The target was the ascorbate-specific PTS system EIIA component from the Terrabacteria group.

Target sequence: MLTRETIALRVPAADWEEAVRAAGQLLVAAGAAEPRYIEGMLRMVRELGPYIVIMPGVAIPHARPEEGALREGFSLVTLAQPVAFGNPDNDPVHVVIAFCAPDAGTHLETLRHLAEFLGQPEVVARLLAAETPDDVLAMLNG

Starting binder sequence: GLTLVDAAKILAQPIFPEETEEGREIFSRFQKVVEESGRPLSFKELVDIYMKAYKEVEAELAAQ

Folding the sequences together gives this model.
Amino acid sequence: MLTRETIALRVPAADWEEAVRAAGQLLVAAGAAEPRYIEGMLRMVRELGPYIVIMPGVAIPHARPEEGALREGFSLVTLAQPVAFGNPDNDPVHVVIAFCAPDAGTHLETLRHLAEFLGQPEVVARLLAAETPDDVLAMLNG
Amino acid sequence: GLTLVDAAKILAQPIFPEETEEGREIFSRFQKVVEESGRPLSFKELVDIYMKAYKEVEAELAAQ
Repeated sequence: MLTRETIALRVPAADWEEAVRAAGQLLVAAGAAEPRYIEGMLRMVRELGPYIVIMPGVAIPHARPEEGALREGFSLVTLAQPVAFGNPDNDPVHVVIAFCAPDAGTHLETLRHLAEFLGQPEVVARLLAAETPDDVLAMLNG
Repeated sequence: GLTLVDAAKILAQPIFPEETEEGREIFSRFQKVVEESGRPLSFKELVDIYMKAYKEVEAELAAQ
């Protein structure tokens, strides 16, 4: 669930690792994931490459449920400056949406909801124009 | 965009295909539908296809 507490706007990050940690820390602070889930997300990118950059400007970091996912959760970070994740087709990243799910069925449902949200017209531009977490939450009610 | 390989990494993360027979069967069904479409598919379409394959395999396992 995305909430005011799991949204952070214009977050500075020097590289992809800092960007992923910022989004992951919001999940941890919300109680959706344990701190080790953040390390799981970083490991997946190191091992599998920047597969998480799924469209121009958007990364969706995640790890396996057994790596500390406690319940379904989302965080959304817009970056103060774009960050390269190493994905030649979709870099640079402006928006990081981390998620966690406690099992495979929930993982797929979470991805379905995320895909619906990201399918909105001009979604990245609209997220970057957001001034408050409530602006982002209003996009979920569309 | 999103390549099929990268989509598979995202969708299969809880049940990587190389780790279990269930994962291999889900991925096989997913891949067949994607190949039969004959066109680039959106992230949402890929998620929907994978979810259908997942539910089919789970229902078959539950029936055993």

Nothing was assayed; all structures and effects on binding were predicted by a model.

## Mutant 1: P14Y

P14Y, applied to the starting binder as template, yielded a much looser predicted binder. In the loop after the binder's first helix, Pro14 had rested against target Pro65, Ala104 and His107. Tyrosine kept His107 but turned toward target His62 and Phe99, and binder Ile10 lost its backbone hydrogen bond to target His107, suggesting that the large ring disturbed the local fit.

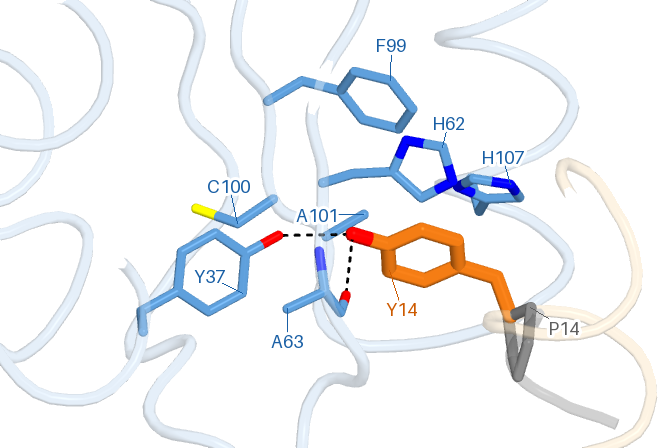
P14Y, with the old side chain in gray, the new in orange, and target residues including His62, Phe99 and His107 in blue. Each close-up shows one of several predicted models, with close polar atoms joined by dashes; the description keeps to bonds found in a majority of the models.

## Mutant 2: D6I/P14N/I15M/E19R

D6I/P14N/I15M/E19R probably left the binder holding the target less tightly, according to the model. Binder Ile6 still met target Tyr51, but Asn14 retained only target Pro65, and Met15 had no stable partner. The charge reversal at binder position 19 removed a salt bridge to target Arg64. Any of these losses could have contributed.

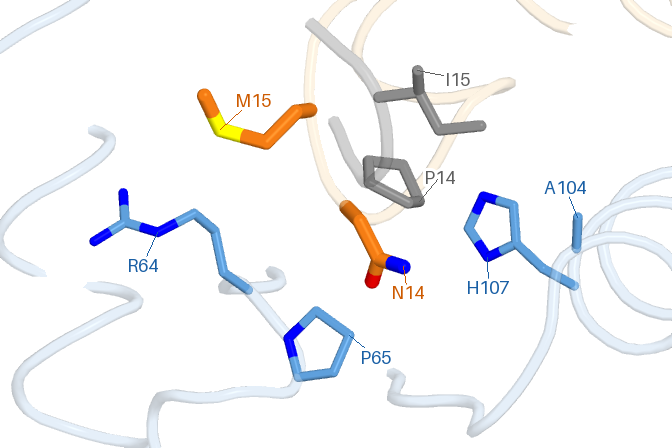
P14N and I15M near target Arg64, Pro65, Ala104 and His107.

## Mutant 3: F43V

With F43V, the modelled association seemed to deteriorate. Phe43, in the binder's third helix, had covered target Ile54, Ile60 and Ala115, whereas valine reached only Ile54. It was probably too short for this hydrophobic patch.

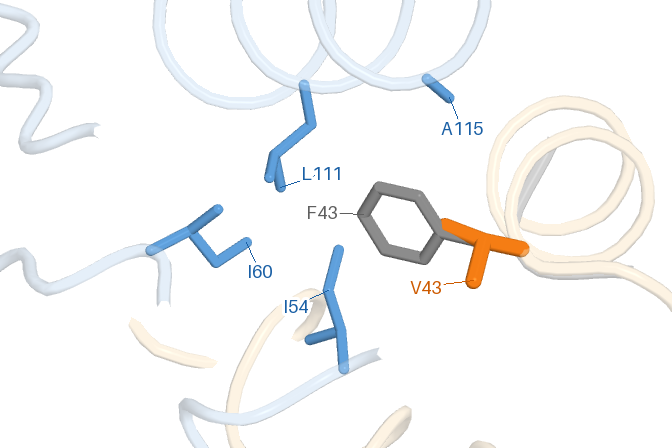
F43V beside target Ile54, Ile60, Leu111 and Ala115.

## Mutant 4: I10S/F16Y

I10S/F16Y hindered predicted binding. Ile10, in the binder's first helix, had nestled among target Tyr51, Ile60, His62 and Leu111. The small, polar serine packed only against Tyr51, although its backbone still bonded to target His107. Binder Tyr16 kept target Arg64 but lost Met44, so both edits appeared to cost nonpolar contact.

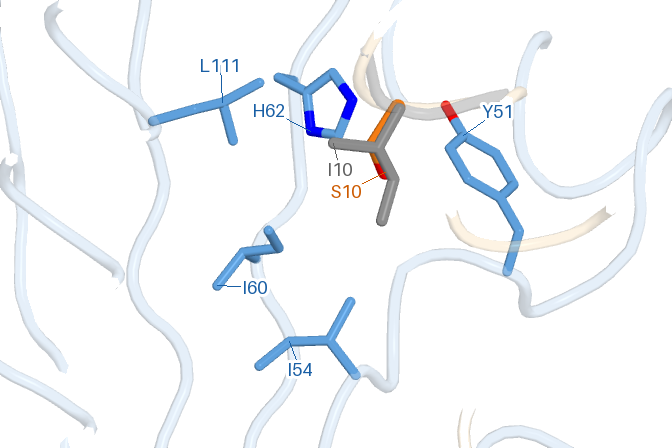
I10S among target Tyr51, Ile60, His62 and Leu111.

## Mutant 5: L11F/Q13R/I15F/F16L

Under L11F/Q13R/I15F/F16L, computed affinity went down. Binder Gln13 had hydrogen-bonded to target Tyr51 and His62 and touched Met44, Ala63 and Arg64. Arginine kept only Met44, perhaps repelled by Arg64. Binder Phe11 met target Leu111 and Phe15 stayed on target Ala104, but Leu16 merely grazed target Arg64.

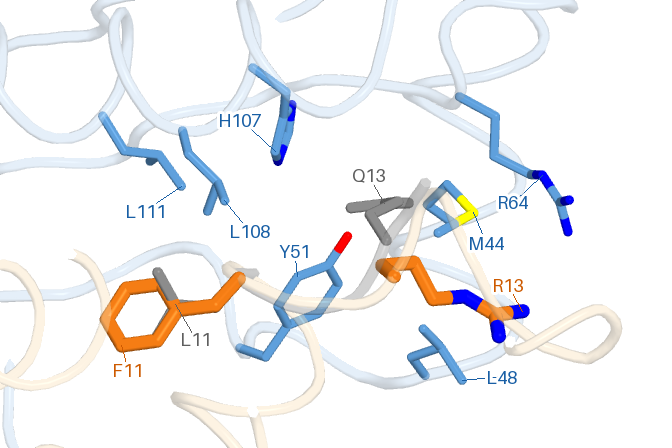
Q13R and L11F near target Met44, Tyr51, Arg64 and Leu111.

## Mutant 6: L11I/P14Q

In the L11I/P14Q mutant, interaction with the target was predicted to be disfavoured. Binder Gln14 formed hydrogen bonds with target Tyr51, His62 and His107, while Ile11 made no lasting contact. The binder shifted, separating its Gly1, Leu2 and Asp6 from target Asn90, Ile54 and Tyr51, respectively. The new bonds apparently did not compensate.

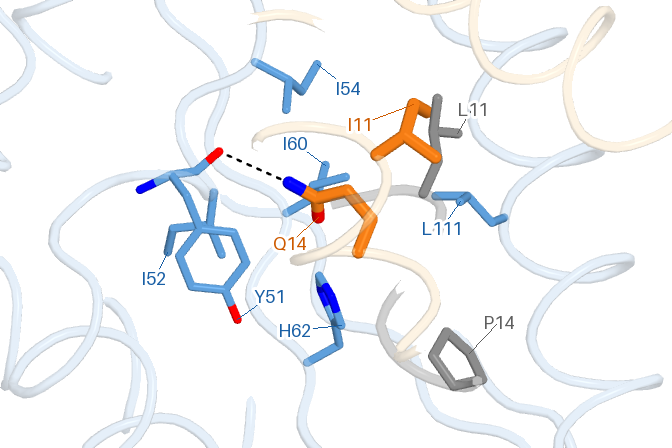
P14Q and L11I near target Tyr51, His62 and Leu111, with the old binder overlaid on the new pose.

## Mutant 7: I10V

I10V yielded predicted binding about equivalent to that of the template, which remained the starting design. Valine lost target Ile60 but kept Tyr51, His62, Leu111 and the backbone bond to His107. This site appeared to tolerate a slightly smaller, β-branched hydrophobic residue.

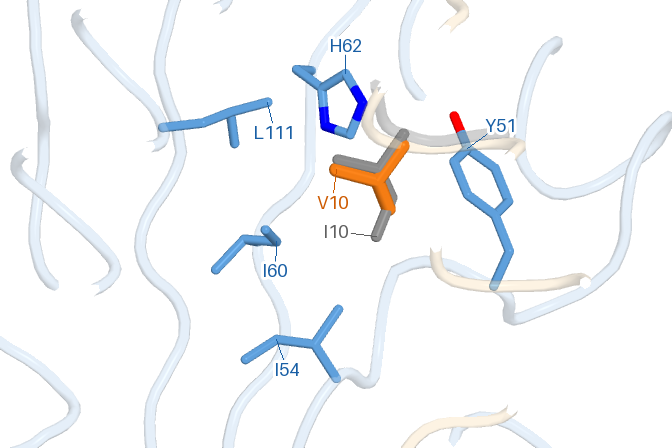
I10V among target Tyr51, Ile60, His62 and Leu111.

## Mutant 8: I10L/P14I

I10L/P14I was expected to leave the binder less tightly bound. Binder Leu10 gained target Ile54 but gave up His62, Leu111 and the bond to His107. Binder Ile14 took over those contacts, abandoning target Pro65 and Ala104. Binder Gln13 also lost its bond to target Tyr51, suggesting that added hydrophobic bulk could not replace the original geometry.

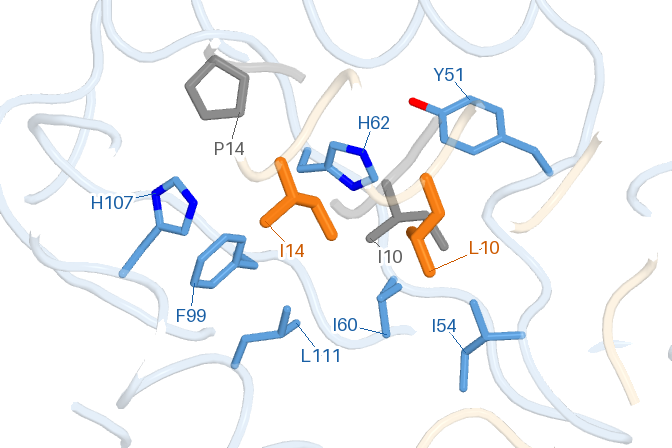
I10L and P14I near target Ile54, His62, Phe99 and His107.

## Mutant 9: L11Y/F16I/K44E/M51L

With L11Y/F16I/K44E/M51L, the modelled association seemed to deteriorate sharply. Binder Ile16 lost target Met44 and Arg64, and Leu51 kept target Leu108 and Arg112 but lost Glu109. Binder Tyr11 touched target Leu111, and Glu44 stayed on target Ala115. The bond from binder Ile10 to target His107 also disappeared, but no single edit could be blamed.

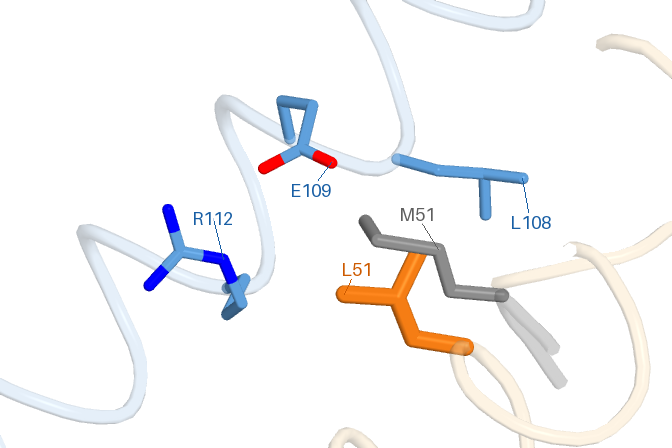
M51L beside target Leu108, Glu109 and Arg112.

## Mutant 10: Q13I/P14L

Q13I/P14L hindered binding in the model. Binder Ile13 replaced the hydrogen bonds to target Tyr51 and His62 with packing, and Leu14 moved onto target His62, Phe99 and Leu111. The binder repositioned and its Ile10 left target Tyr51 and Ile60, possibly because leucine competed for the same surface.

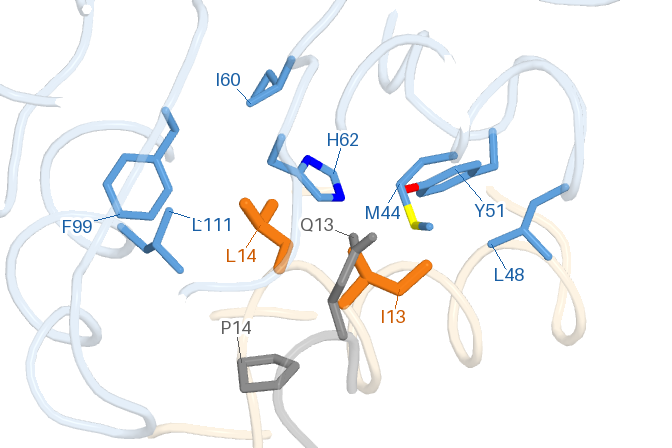
Q13I and P14L near target Met44, Tyr51, His62 and Phe99.

## Mutant 11: I10T

Under I10T, predicted affinity fell. Threonine only brushed the target residues that had surrounded isoleucine, and the backbone bond to target His107 was lost. Because threonine resembles the tolerated valine in shape, its hydroxyl was the likely liability in this largely nonpolar site.

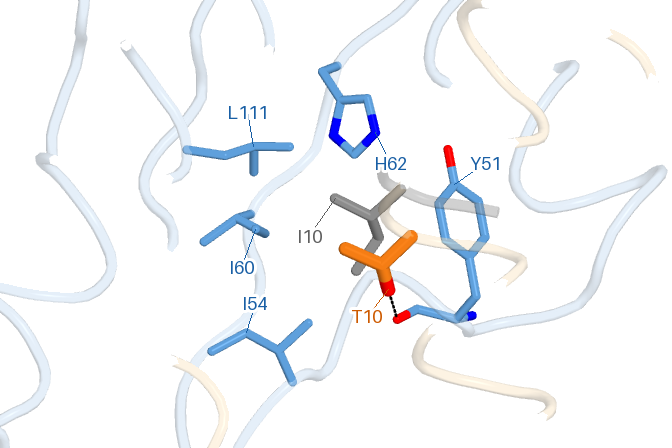
I10T among target Tyr51, Ile60, His62 and Leu111.

## Mutant 12: Y54F

In the Y54F mutant, interaction was predicted to be favoured, and it became the template. This ring in the binder's third helix still lay against target Ala104, Gly105 and Leu108, but lost its hydrogen bond to the Gly105 backbone. The contacts did not explain the gain; possibly the bond had not repaid the cost of stripping water from the hydroxyl.

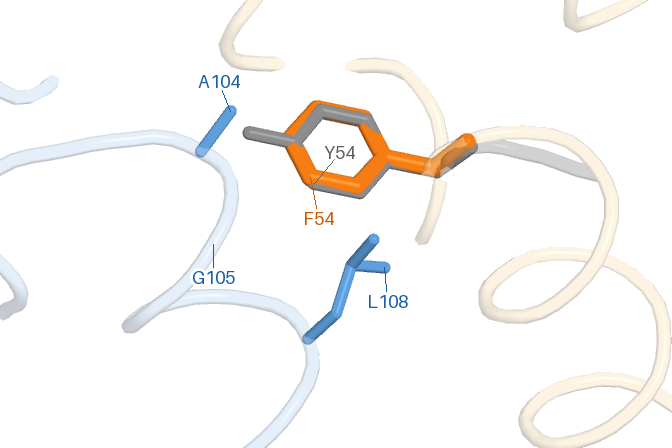
Y54F beside target Ala104, Gly105 and Leu108.

## Mutant 13: L11N

L11N, applied to the new template, yielded a far looser predicted binder. Both side chains at this first-helix position only skimmed target His107, Leu108 and Leu111. However, binder Ile10 lost target Ile60, and Gln13 lost its bond to target His62. Leucine may have supported the helix carrying them, a role poorly suited to polar asparagine.

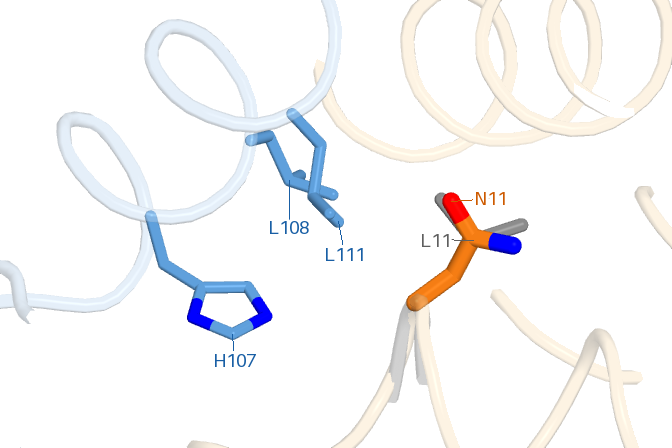
L11N near target His107, Leu108 and Leu111.

## Mutant 14: Q13V/F43L/K44L/F54Y

Q13V/F43L/K44L/F54Y probably left the binder more tightly bound, as modelled, and all four edits entered the template. Binder Val13 gave up glutamine's hydrogen bonds and packed against target Met44, His62, Arg64 and His107. Binder Leu43 kept target Ala115 but lost Ile54, Leu44 retained target Ala115 and Glu116, and Tyr54 regained its bond to target Gly105.

Elsewhere, binder Leu11 settled onto target Leu111, and Asp48 formed a salt bridge with target Arg112. The new packing and charge pairing may have outweighed the losses, but no edit's contribution was isolated.

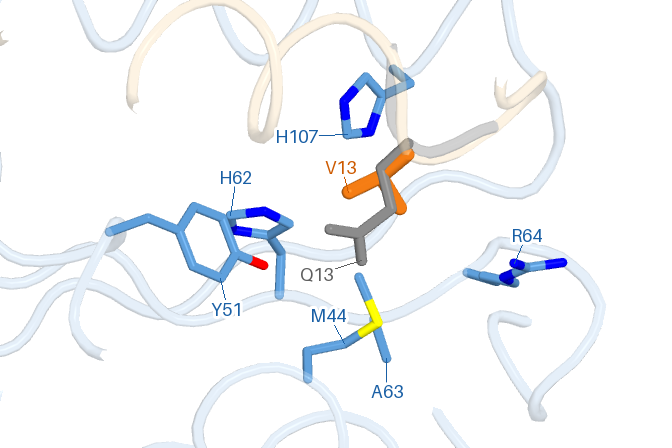
Q13V among target Met44, Tyr51, His62, Arg64 and His107.

## Mutant 15: L2P/I15M/F16A/Y54M

With L2P/I15M/F16A/Y54M, the computed association seemed to weaken greatly. Binder Pro2 and Met15 kept target Ile54 and Ala104, respectively, but Ala16 scarcely reached the target. Binder Met54 held only target Leu108, suggesting that a flexible chain covered target Ala104 and Gly105 less well than a flat ring. Binder Ile10 also lost its backbone bond to target His107.

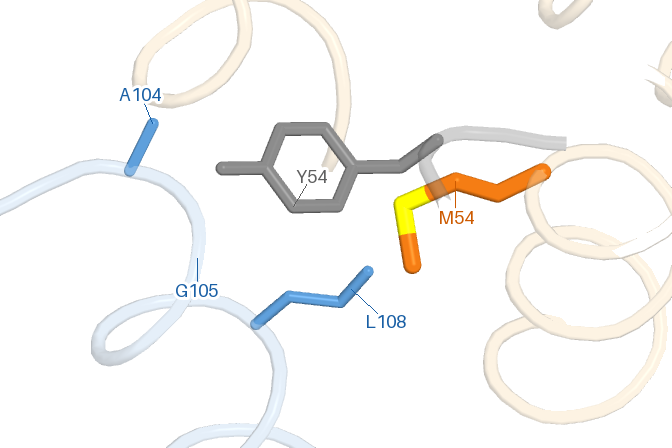
Y54M beside target Ala104, Gly105 and Leu108.

## Mutant 16: L2F/V13L/L43H/Y54L

L2F/V13L/L43H/Y54L severely hindered predicted binding. The edits altered binder residues that had faced target Ile54, His62, Ala115 and Gly105, respectively. The mutant could not be placed reliably on the target, so no new contacts were available to explain the result.

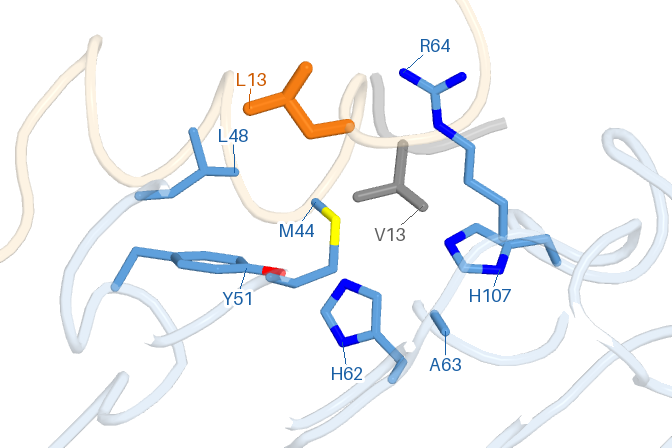
V13L with target Met44, His62, Arg64 and His107.

## Mutant 17: G1K/K9P/P14F/E19Q

Under G1K/K9P/P14F/E19Q, predicted affinity dropped steeply. Binder Lys1 lost the bond to target Asn90, Pro9 the bond to the target Leu48 backbone, and Gln19 the salt bridge to target Arg64. The binder moved, its Phe14 landing on target Ile54, Ile60 and Leu111. Proline may also have distorted the first helix.

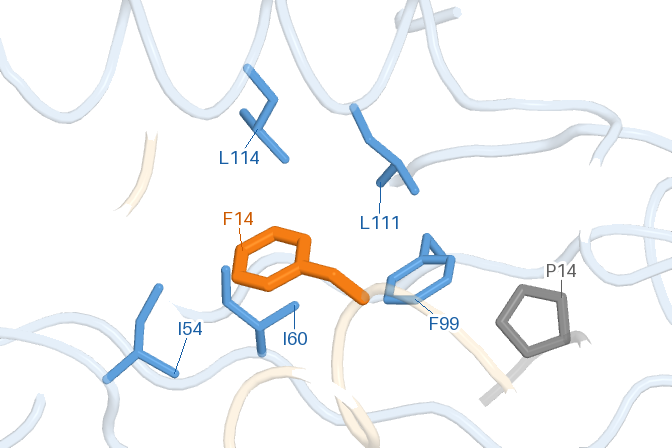
P14F near target Ile54, Ile60 and Leu111, with the old binder overlaid on the new pose.

## Mutant 18: L11N

With L11N on the template from mutant 14, interaction was predicted to be strongly disfavoured. Asparagine exchanged packing against target Leu111 for a backbone bond to target His62, and the displaced binder lost contacts through its Gly1, Leu2 and Asp6. This again suggested that leucine helped seat the first helix.

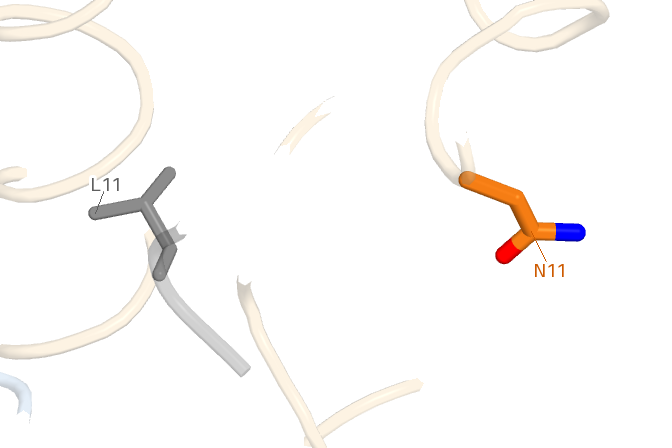
L11N, with the old binder overlaid on the new pose and no target residue near enough to draw.

## Mutant 19: F16D/Y54F

F16D/Y54F yielded a tighter predicted binder and became the template. Binder Asp16 lost target Met44 and only grazed Arg64, forming no salt bridge. Binder Phe54 kept its packing without the hydrogen bond, Leu2 gained a backbone-to-backbone bond with target Ile54, and Leu44 reached target Arg112. Y54F had helped alone earlier and plausibly did so here; the effect of F16D remained unresolved.

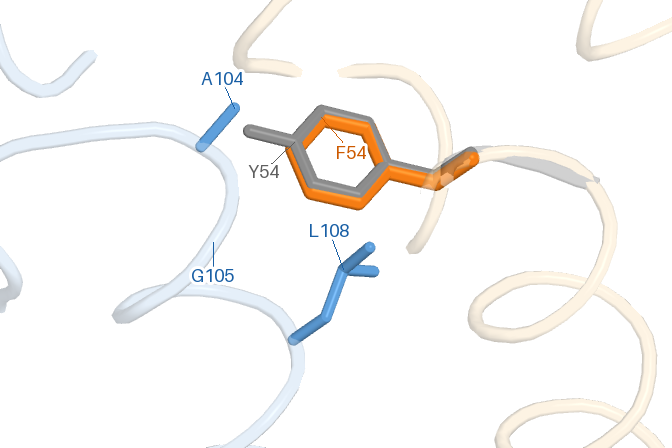
Y54F against target Ala104, Gly105 and Leu108.

## Final design and target preferences

Mutant 19 was the best design, with far better predicted binding than the start, from which it differed by Q13V/F16D/F43L/K44L/Y54F.

Final binder sequence: GLTLVDAAKILAVPIDPEETEEGREIFSRFQKVVEESGRPLSLLELVDIYMKAFKEVEAELAAQ

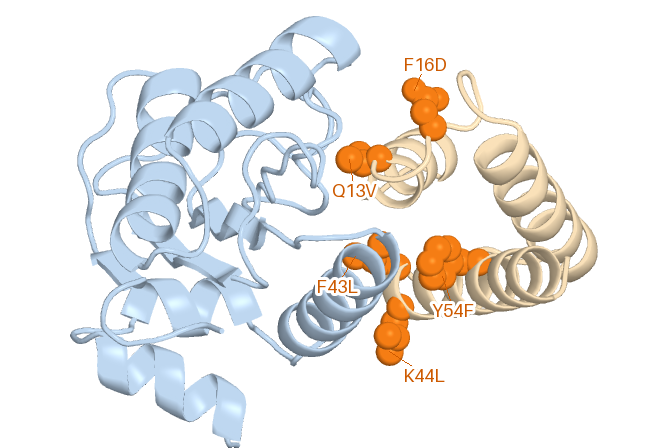
The final complex, with the target in pale blue, the binder in pale orange, and side chains that differ from the start as orange spheres.

The predictions favoured a largely hydrophobic interface carried by two binder helices. In the first, they preferred isoleucine or valine at position 10 against target Tyr51, His62 and Leu111, with a backbone bond to target His107 and a supporting leucine at 11. Compact valine at 13 suited the best combination. Proline at 14 fitted against target Pro65, Ala104 and His107, and every mutant replacing it fared worse, although only tyrosine was tested alone.

In the binder's third helix, the favoured combination placed Leu43, Leu44, Val47, Tyr50 and Met51 along the target helix from Leu108 to Glu116, with binder Asp48 paired to target Arg112. Position 54 did best with an aromatic ring over target Ala104 and Gly105, preferably phenylalanine.

The predictions argued against polar residues at binder positions 10 and 11, bulky replacements at 14, and valine at 43, whereas the ring at 16 was dispensable. Overall, they favoured close nonpolar packing that preserved the binder's placement over additional side-chain hydrogen bonds.